Side-chain requirements for a nanobody against a bacterial ribosomal subunit interface protein

A surface that mixes opposite charges with exposed hydrocarbon poses an awkward chemical problem: a binder must cover the nonpolar groups without stripping water from charges it cannot pair. This site on the bacterial ribosomal subunit interface protein is such a surface, with arginines, glutamates and valines side by side on β-strands, bordered by a loop and a helix. All structures and binding outcomes described here are predicted, and none has been measured.

The target sequence is: MHIEVSTDNTIQGAEDVRRTVTEVLESKLAPLASRITRIEAHISDENADKGGAADKRCVLEARVRGREPVVVRHNDETVRSAIIEAGNKLRAALDREIGKLDDRN

The starting nanobody is: QVQLVESGGGLVQPGGSLRLSCAASGFTFSDEAMTWVRQAPGKGPEWIAVIVDTFPLDRTDSTKGRFTISRDNAKNTLYLQMTSLKPEDTALYYCAKYNYGGSSIDYRGPGTQVTVSS

Structure prediction before any mutation:
Amino acid sequence: MHIEVSTDNTIQGAEDVRRTVTEVLESKLAPLASRITRIEAHISDENADKGGAADKRCVLEARVRGREPVVVRHNDETVRSAIIEAGNKLRAALDREIGKLDDRN
Amino acid sequence: QVQLVESGGGLVQPGGSLRLSCAASGFTFSDEAMTWVRQAPGKGPEWIAVIVDTFPLDRTDSTKGRFTISRDNAKNTLYLQMTSLKPEDTALYYCAKYNYGGSSIDYRGPGTQVTVSS
Repeated sequence: MHIEVSTDNTIQGAEDVRRTVTEVLESKLAPLASRITRIEAHISDENADKGGAADKRCVLEARVRGREPVVVRHNDETVRSAIIEAGNKLRAALDREIGKLDDRN
Repeated sequence: QVQLVESGGGLVQPGGSLRLSCAASGFTFSDEAMTWVRQAPGKGPEWIAVIVDTFPLDRTDSTKGRFTISRDNAKNTLYLQMTSLKPEDTALYYCAKYNYGGSSIDYRGPGTQVTVSS
């Protein structure tokens, strides 16, 4: 499973962020690894002009063999929380899409 | 009612460039992930690239570095800038919208033909 990670210029600790993304995704997606050819992750710091709103965003896109890409996004107060919750959303979406291929035939 | 209309296709020589446009209406364009897909005769669909908000994510090795997805949210328009075109890029190109909260495409346009003649 190939994972690419990018951050915008406002994200501090980009190497630590890349490590966190990789660890979270490999752990959460391990059961599906043979079905996933590539994952791209983008982490950014959203504008906080609106005050107190969640301002860290994680976008995940997964290419599944023979299917359209699966895309999720999540905003949270911290980079780590955004990554974890986006990872949860991605796993749930992949379970649904892959389950349609395997278990409903 | 969702509507997607592509334009900008046509006949071009190898090595040439084209810019495709996709005019969107009937949904909040800025909230949705969008994609360009191509389909050559006798082949399955190929997802070229996805854009989420303003972040492009590349999808296929065959177009990496040559095709760039972008969007203008003020104009409700999705773009595909294609450069260094090859005969293998000949296909029907269409844009598509991901479903709300979901992970799959729910609407596609009728497409615009790109023909790279050699």

Numbering is sequential along each chain and follows no antibody scheme. In the starting model, D53 in the binder's CDR2 forms salt bridges with target R57 and R73, while the backbones of binder D31 and D58 hydrogen-bond to target R73 and E40, respectively. CDR2 also rests V52 on target V59, F55 on target H42, and L57 on target E40 and E61. Framework W47 covers the target loop from R67 to P69. In CDR3, Y98 lies against target P69 and V71, S103 touches target V70 and hydrogen-bonds to E97, and I105 meets target E68. Each step makes swaps in the current lead, the best design so far, and is judged against it.

The first step, D31T/I105H, gives a poorer predicted binder. No reliable complex emerges, so the new contacts are unknown. Threonine could in principle keep the backbone bond to target R73, and histidine may fit against target E68 less well than isoleucine, but the two effects cannot be separated.

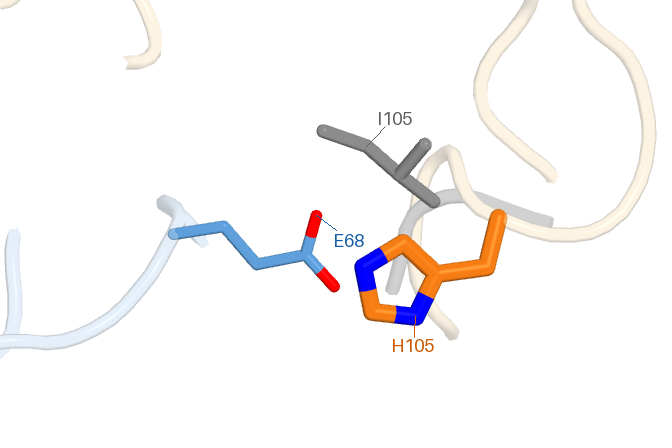
I105H beside target E68, with the old side chain in gray, the new one in orange and the target in blue. Dashes in these pictures mark polar contacts in a single prediction; a bond that most other predictions lack is treated as absent in the text.

G102W/S103Q is far inferior by the score. Binder G102 only grazes target V71, and S103 fits between target V70 and E97. Both replacements are much larger and may crowd this part of CDR3, although the variant cannot be placed with confidence.

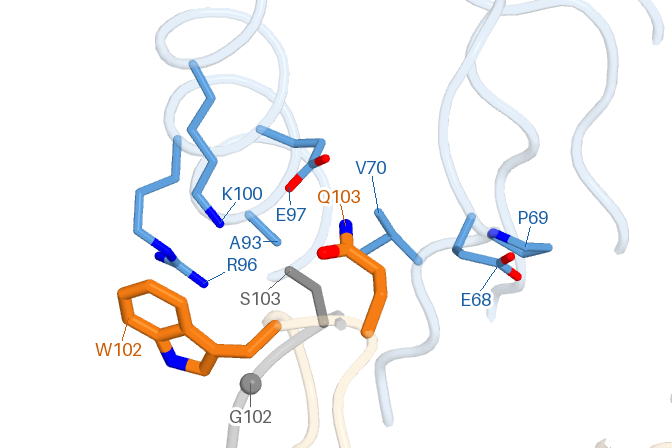
G102W/S103Q with target residues including E68, V70 and E97.

V52W/S104R is expected to reduce affinity sharply. A bulky indole replaces the valine on target V59, and a long cation replaces a serine that skims target E68 and E97. The docking is uncertain, but any attraction to those glutamates seems insufficient to offset the added bulk.

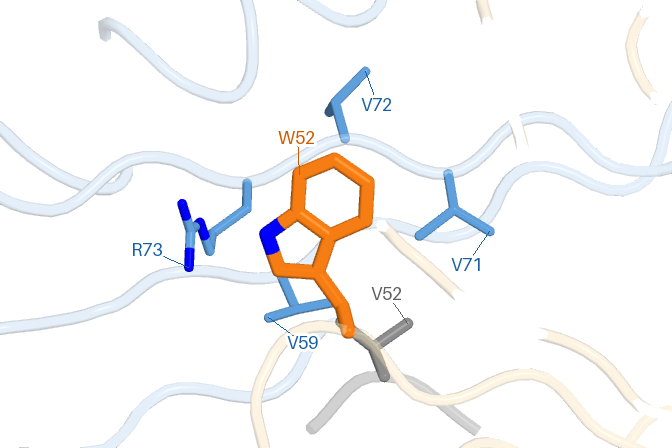
V52W near target V59, V71, V72 and R73.

With A33K/D53E, the nanobody is a much poorer predicted binder, and the start remains the current lead. Glutamate keeps the charge of binder D53, but its extra methylene may misalign the salt bridges to target R57 and R73. Lysine meanwhile puts a charge where alanine brushed the nonpolar target V71. No dependable structure is available to distinguish these explanations.

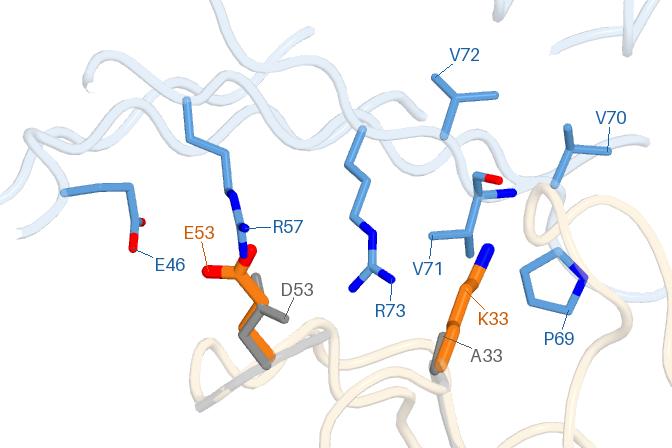
A33K/D53E laid onto the earlier design's pose, near target R57, V71 and R73.

L57F/G102V is superior by the score and becomes the current lead. Binder F57 keeps the leucine's contacts with target E40 and E61 and extends to H42 and V59, whereas binder V102 only brushes target E97. The nanobody shifts: its W47 leaves the target loop, its D53 packs against target R57, its D58 backbone bonds to target R63, and its Y100 reaches target V71. Broader coverage by the flat ring is a plausible cause of the gain, though neither swap is tested alone.

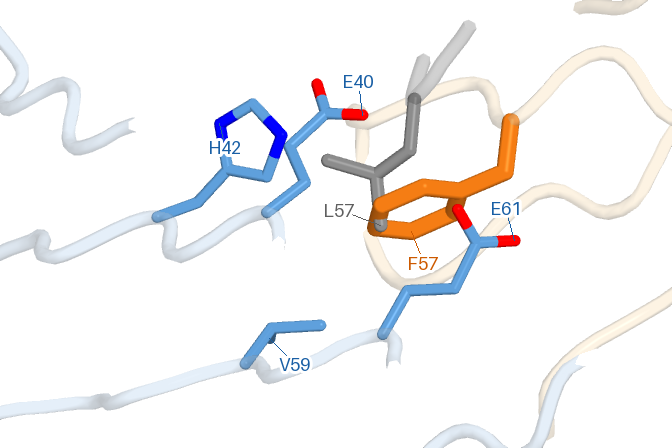
L57F among target E40, H42, V59 and E61.

On this background, D31S/F55L is expected to reduce affinity. Binder S31 retains the backbone bond to target R73, L55 still touches target H42 and V59, and binder Y100 gains a hydrogen bond to target R73. Binder D53 even moves away from the like charge of target E46. These contacts do not explain the decline.

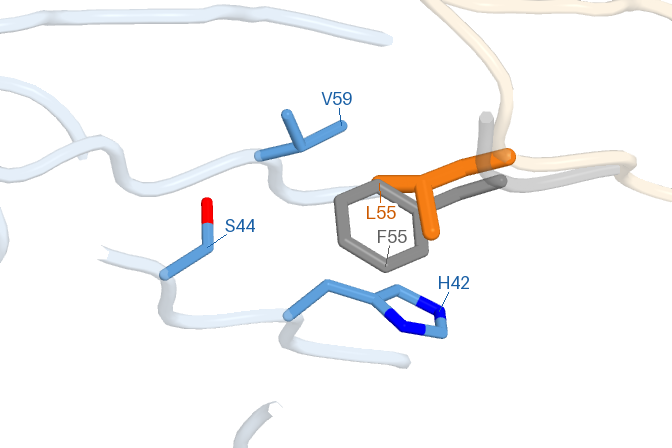
F55L beside target H42, S44 and V59.

F55H/S103L yields a poorer predicted binder. Histidine keeps the contact with target H42 but loses V59. Binder S103, which in the current lead hydrogen-bonds to the backbone of target E68 and P69, gives way to a leucine lying against target V64, V70 and E97. The new packing, including that of binder W47 on target E68, apparently fails to repay these losses.

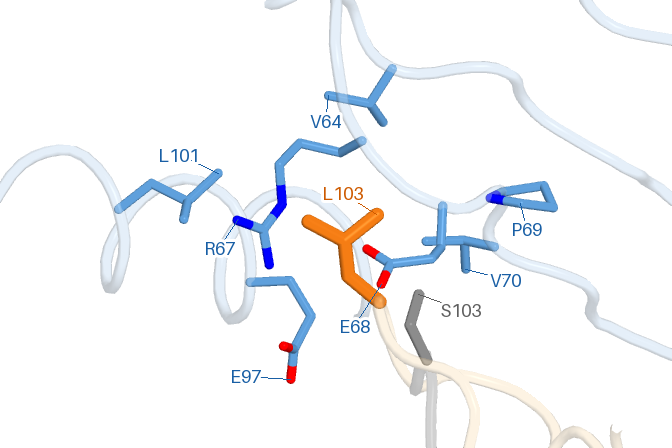
S103L with target residues including V64, E68, P69, V70 and E97.

The pair F55I/Y100G is inferior by the score. Isoleucine touches target H42 but not V59, and glycine removes a ring that spanned target V71, V72 and R73. The nanobody moves, returning W47 to the target loop but losing, among other contacts, a main-chain hydrogen bond between its G101 and target V71. A looser hold on this strand may account for the result.

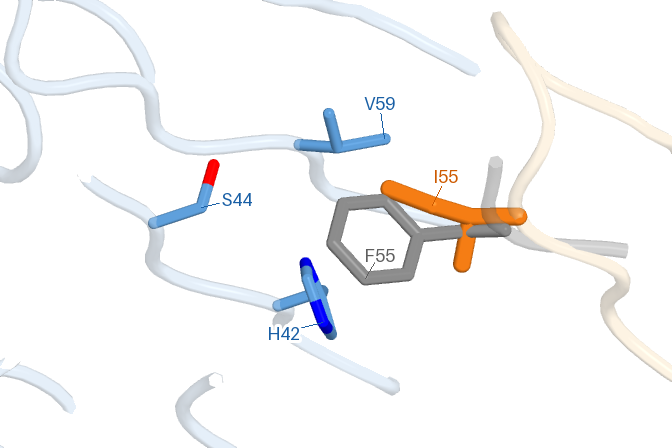
F55I near target H42, S44 and V59.

V52K/F57L is expected to reduce affinity greatly. Both original residues touch target V59, and the variant has no trustworthy placement. Bringing a charge to that nonpolar patch while shrinking the ring beside it probably weakens the CDR2 packing.

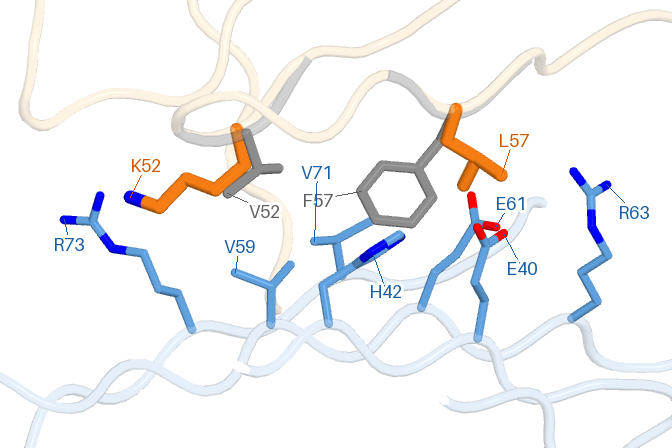
V52K/F57L laid onto the earlier design's pose, with target E40, V59, E61 and V71.

E32Y/F55V makes a better predicted binder, and both swaps are carried forward. Binder position 32 has no persistent target contact before or after, while V55 keeps target H42 and gives up V59. As the pose shifts, binder W47 settles on target R67 and E68, and its backbone replaces that of binder D58 in bonding to target R63. Binder F57 leaves target H42. Histidine and isoleucine at position 55 made the same contact as valine in poorer variants, so that contact does not explain the gain; the repositioning or the removal of the E32 charge may contribute.

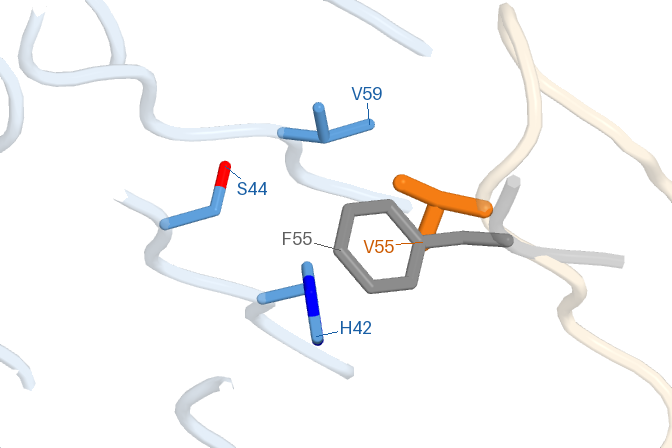
F55V alongside target H42, S44 and V59.

By the score, F57W/S103A is far inferior to this new lead. Tryptophan may be too large for the space over target E40, V59 and E61. Binder S103 now bonds to target R67 through its backbone, which alanine could also do, so without a credible complex any cost of losing the hydroxyl remains unclear.

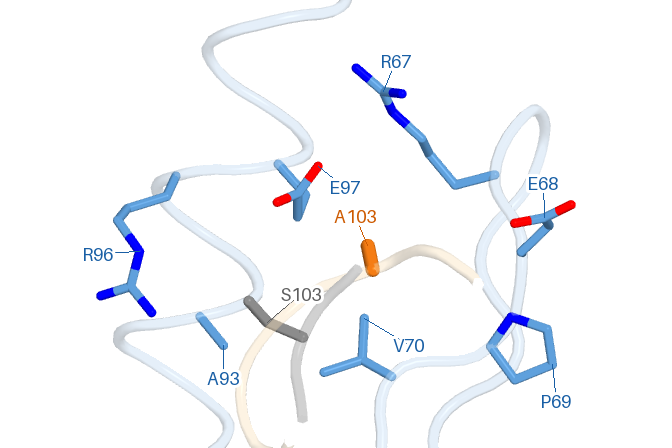
S103A with target residues including R67, E68 and E97.

V102S/S103K is a far poorer predicted binder. Binder V102 has no lasting target contact to lose, whereas lysine would bring a long, positive side chain to a position bonded to target R67. Repulsion or an altered CDR3 shape could be responsible, but the binding geometry is unresolved.

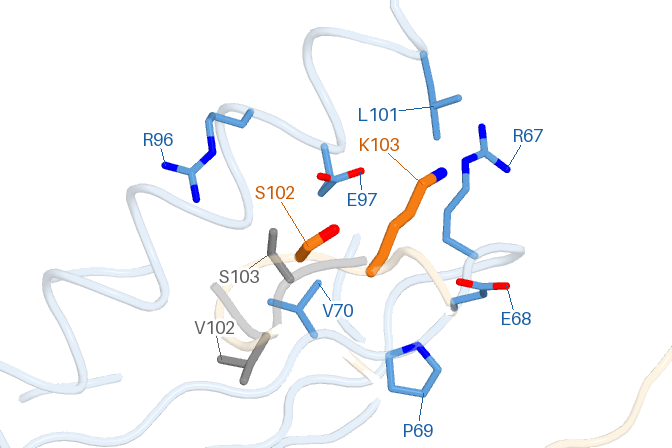
V102S/S103K near target R67, E68, R96 and E97.

A large reduction in affinity is expected from F57K/V102Y. Lysine might seem suited to target E40 and E61, but the phenylalanine it replaces packs across both and also covers target V59, suggesting a need for nonpolar surface. Tyrosine adds bulk to CDR3 as well, and no convincing pose shows which change matters more.

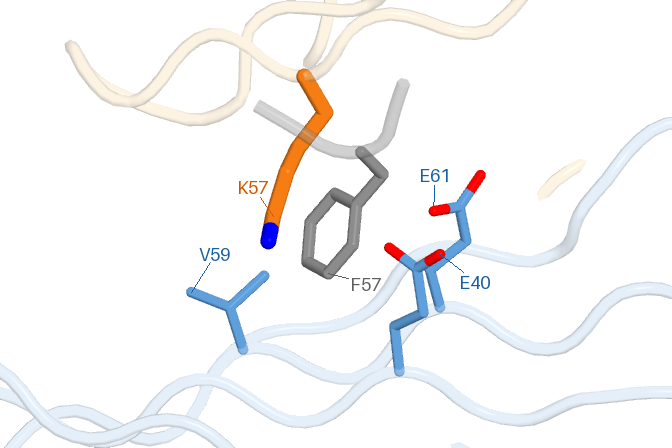
F57K beside target E40, V59 and E61.

F57L/S103E is far inferior by the score. Leucine holds target E40 and V59 but no longer reaches E61. Binder E103 exchanges the backbone bond to target R67 for contacts with target A93 and R96, the latter a salt bridge. Binder V50 and V52 also lose their contacts with target P69 and V71, respectively. The new ion pair appears to be poor compensation for thinner packing elsewhere.

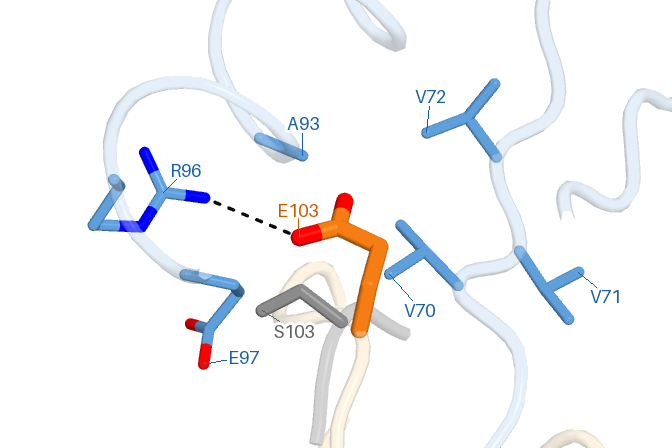
S103E with target residues including A93, R96 and E97.

F57L/I105L produces a much poorer predicted binder. Besides removing the ring over target E40, V59 and E61, it moves the branch point of the side chain resting on target E68. Both positions stay hydrophobic, which suggests that shape matters, although the new contacts cannot be assigned.

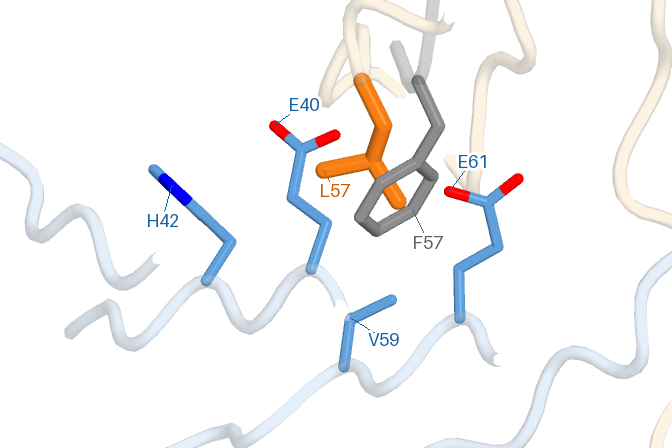
F57L among target E40, H42, V59 and E61.

A33Y/S103R is expected to reduce affinity severely. Tyrosine may not fit where binder A33 lightly meets target V71, and arginine adds both size and positive charge near target R67. The predicted arrangement is too uncertain to confirm either idea.

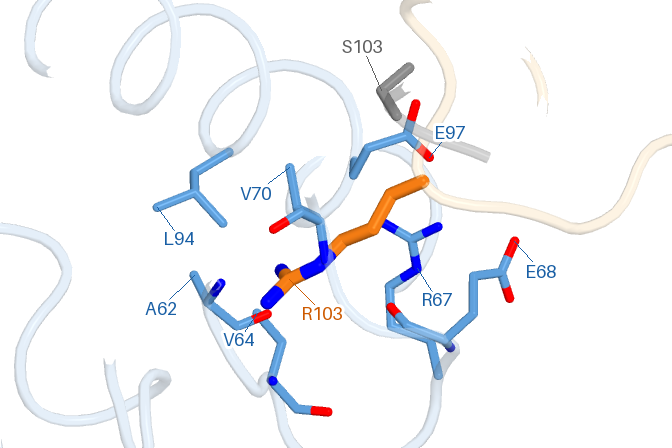
S103R laid onto the earlier design's pose, near target R67, E68, V70 and E97.

The score places F57L/S103T as far inferior. Threonine preserves the hydroxyl but adds a methyl group at the residue bonded to target R67, and no reliable complex results. Every return to leucine at binder position 57 has now accompanied a large decline, which implicates the lost ring without isolating it.

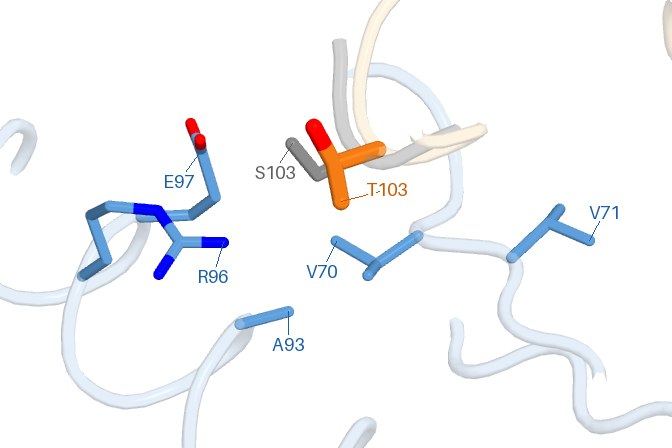
S103T beside target V70, V71, A93, R96 and E97.

D31T/S104F gives a far poorer predicted binder. Phenylalanine introduces a large nonpolar group where serine just reaches the charged target residues R67, E68 and E97. Removing the charge of binder D31 could also lessen attraction to target R73. Both remain conjectures, since the variant has no well-defined placement.

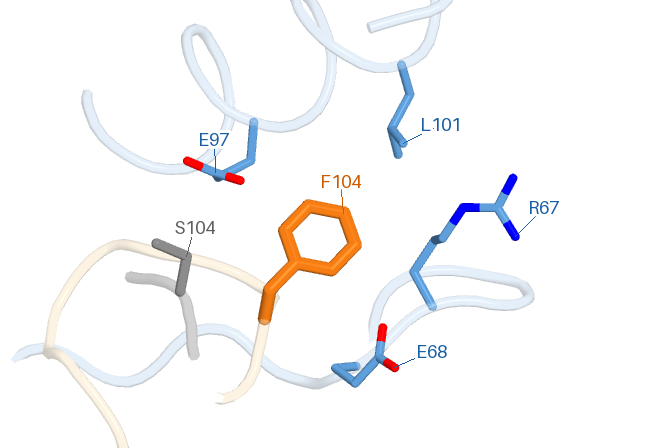
S104F near target R67, E68, E97 and L101.

V102G/I105V is expected to enhance affinity and becomes the current lead. Where binder V102 made no stable contact, the restored glycine forms a main-chain hydrogen bond with the backbone of target V71. Binder V105 preserves both the backbone bond and the packing that isoleucine had with target E68. Glycine's flexibility may let CDR3 approach the strand, although the smaller residue at 105 could also help.

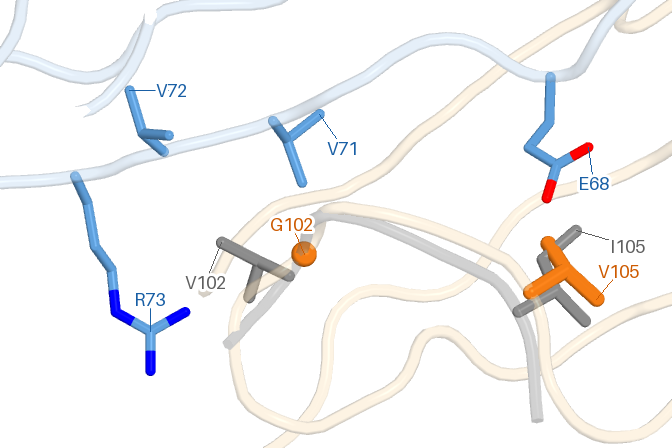
V102G/I105V with target E68, V71, V72 and R73.

This last variant is the best of the series, a far better predicted binder than the start, with a confidently modelled interface. Because position 102 has returned to glycine, its net changes are E32Y/F55V/L57F/I105V.

Its sequence is: QVQLVESGGGLVQPGGSLRLSCAASGFTFSDYAMTWVRQAPGKGPEWIAVIVDTVPFDRTDSTKGRFTISRDNAKNTLYLQMTSLKPEDTALYYCAKYNYGGSSVDYRGPGTQVTVSS

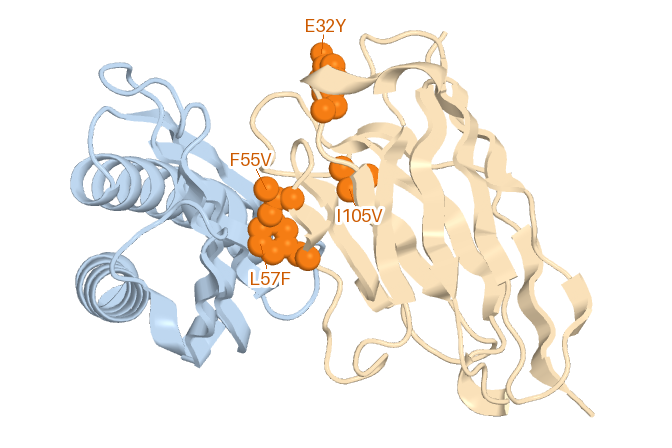
The whole final complex, with the target in pale blue, the binder in pale orange and the side chains that differ from the start as orange spheres.

Against this target, the predictions favor fitted nonpolar packing with polar anchors around it. The binder's F57 spans target E40, V59 and E61, its compact V52 covers target V59 and V71, and its Y98 lies on target P69 and V71 while bonding to the P69 backbone. Framework W47 covers the target loop, assisted by binder V50. A short carboxylate at binder position 53 pairs with target R57 and R73, and valines suffice at positions 55 and 105, against target H42 and E68. The binder's main chain matters too, with D31, W47, G102, S103 and V105 bonding to target R73, R63, V71, R67 and E68, respectively.

The predictions also favor small residues at binder positions 33 and 102 to 104, especially serine at 103, which hydrogen-bonds to target E97 in the final model. They disfavor replacing F57 with leucine, lysine or tryptophan, and placing bulky or long charged side chains at 33, 52, 103 or 104. Since every swap is tested with a partner, these preferences are inferences, best supported at binder positions 57 and 103, where every variant that gives up the phenylalanine or the serine is a poorer predicted binder.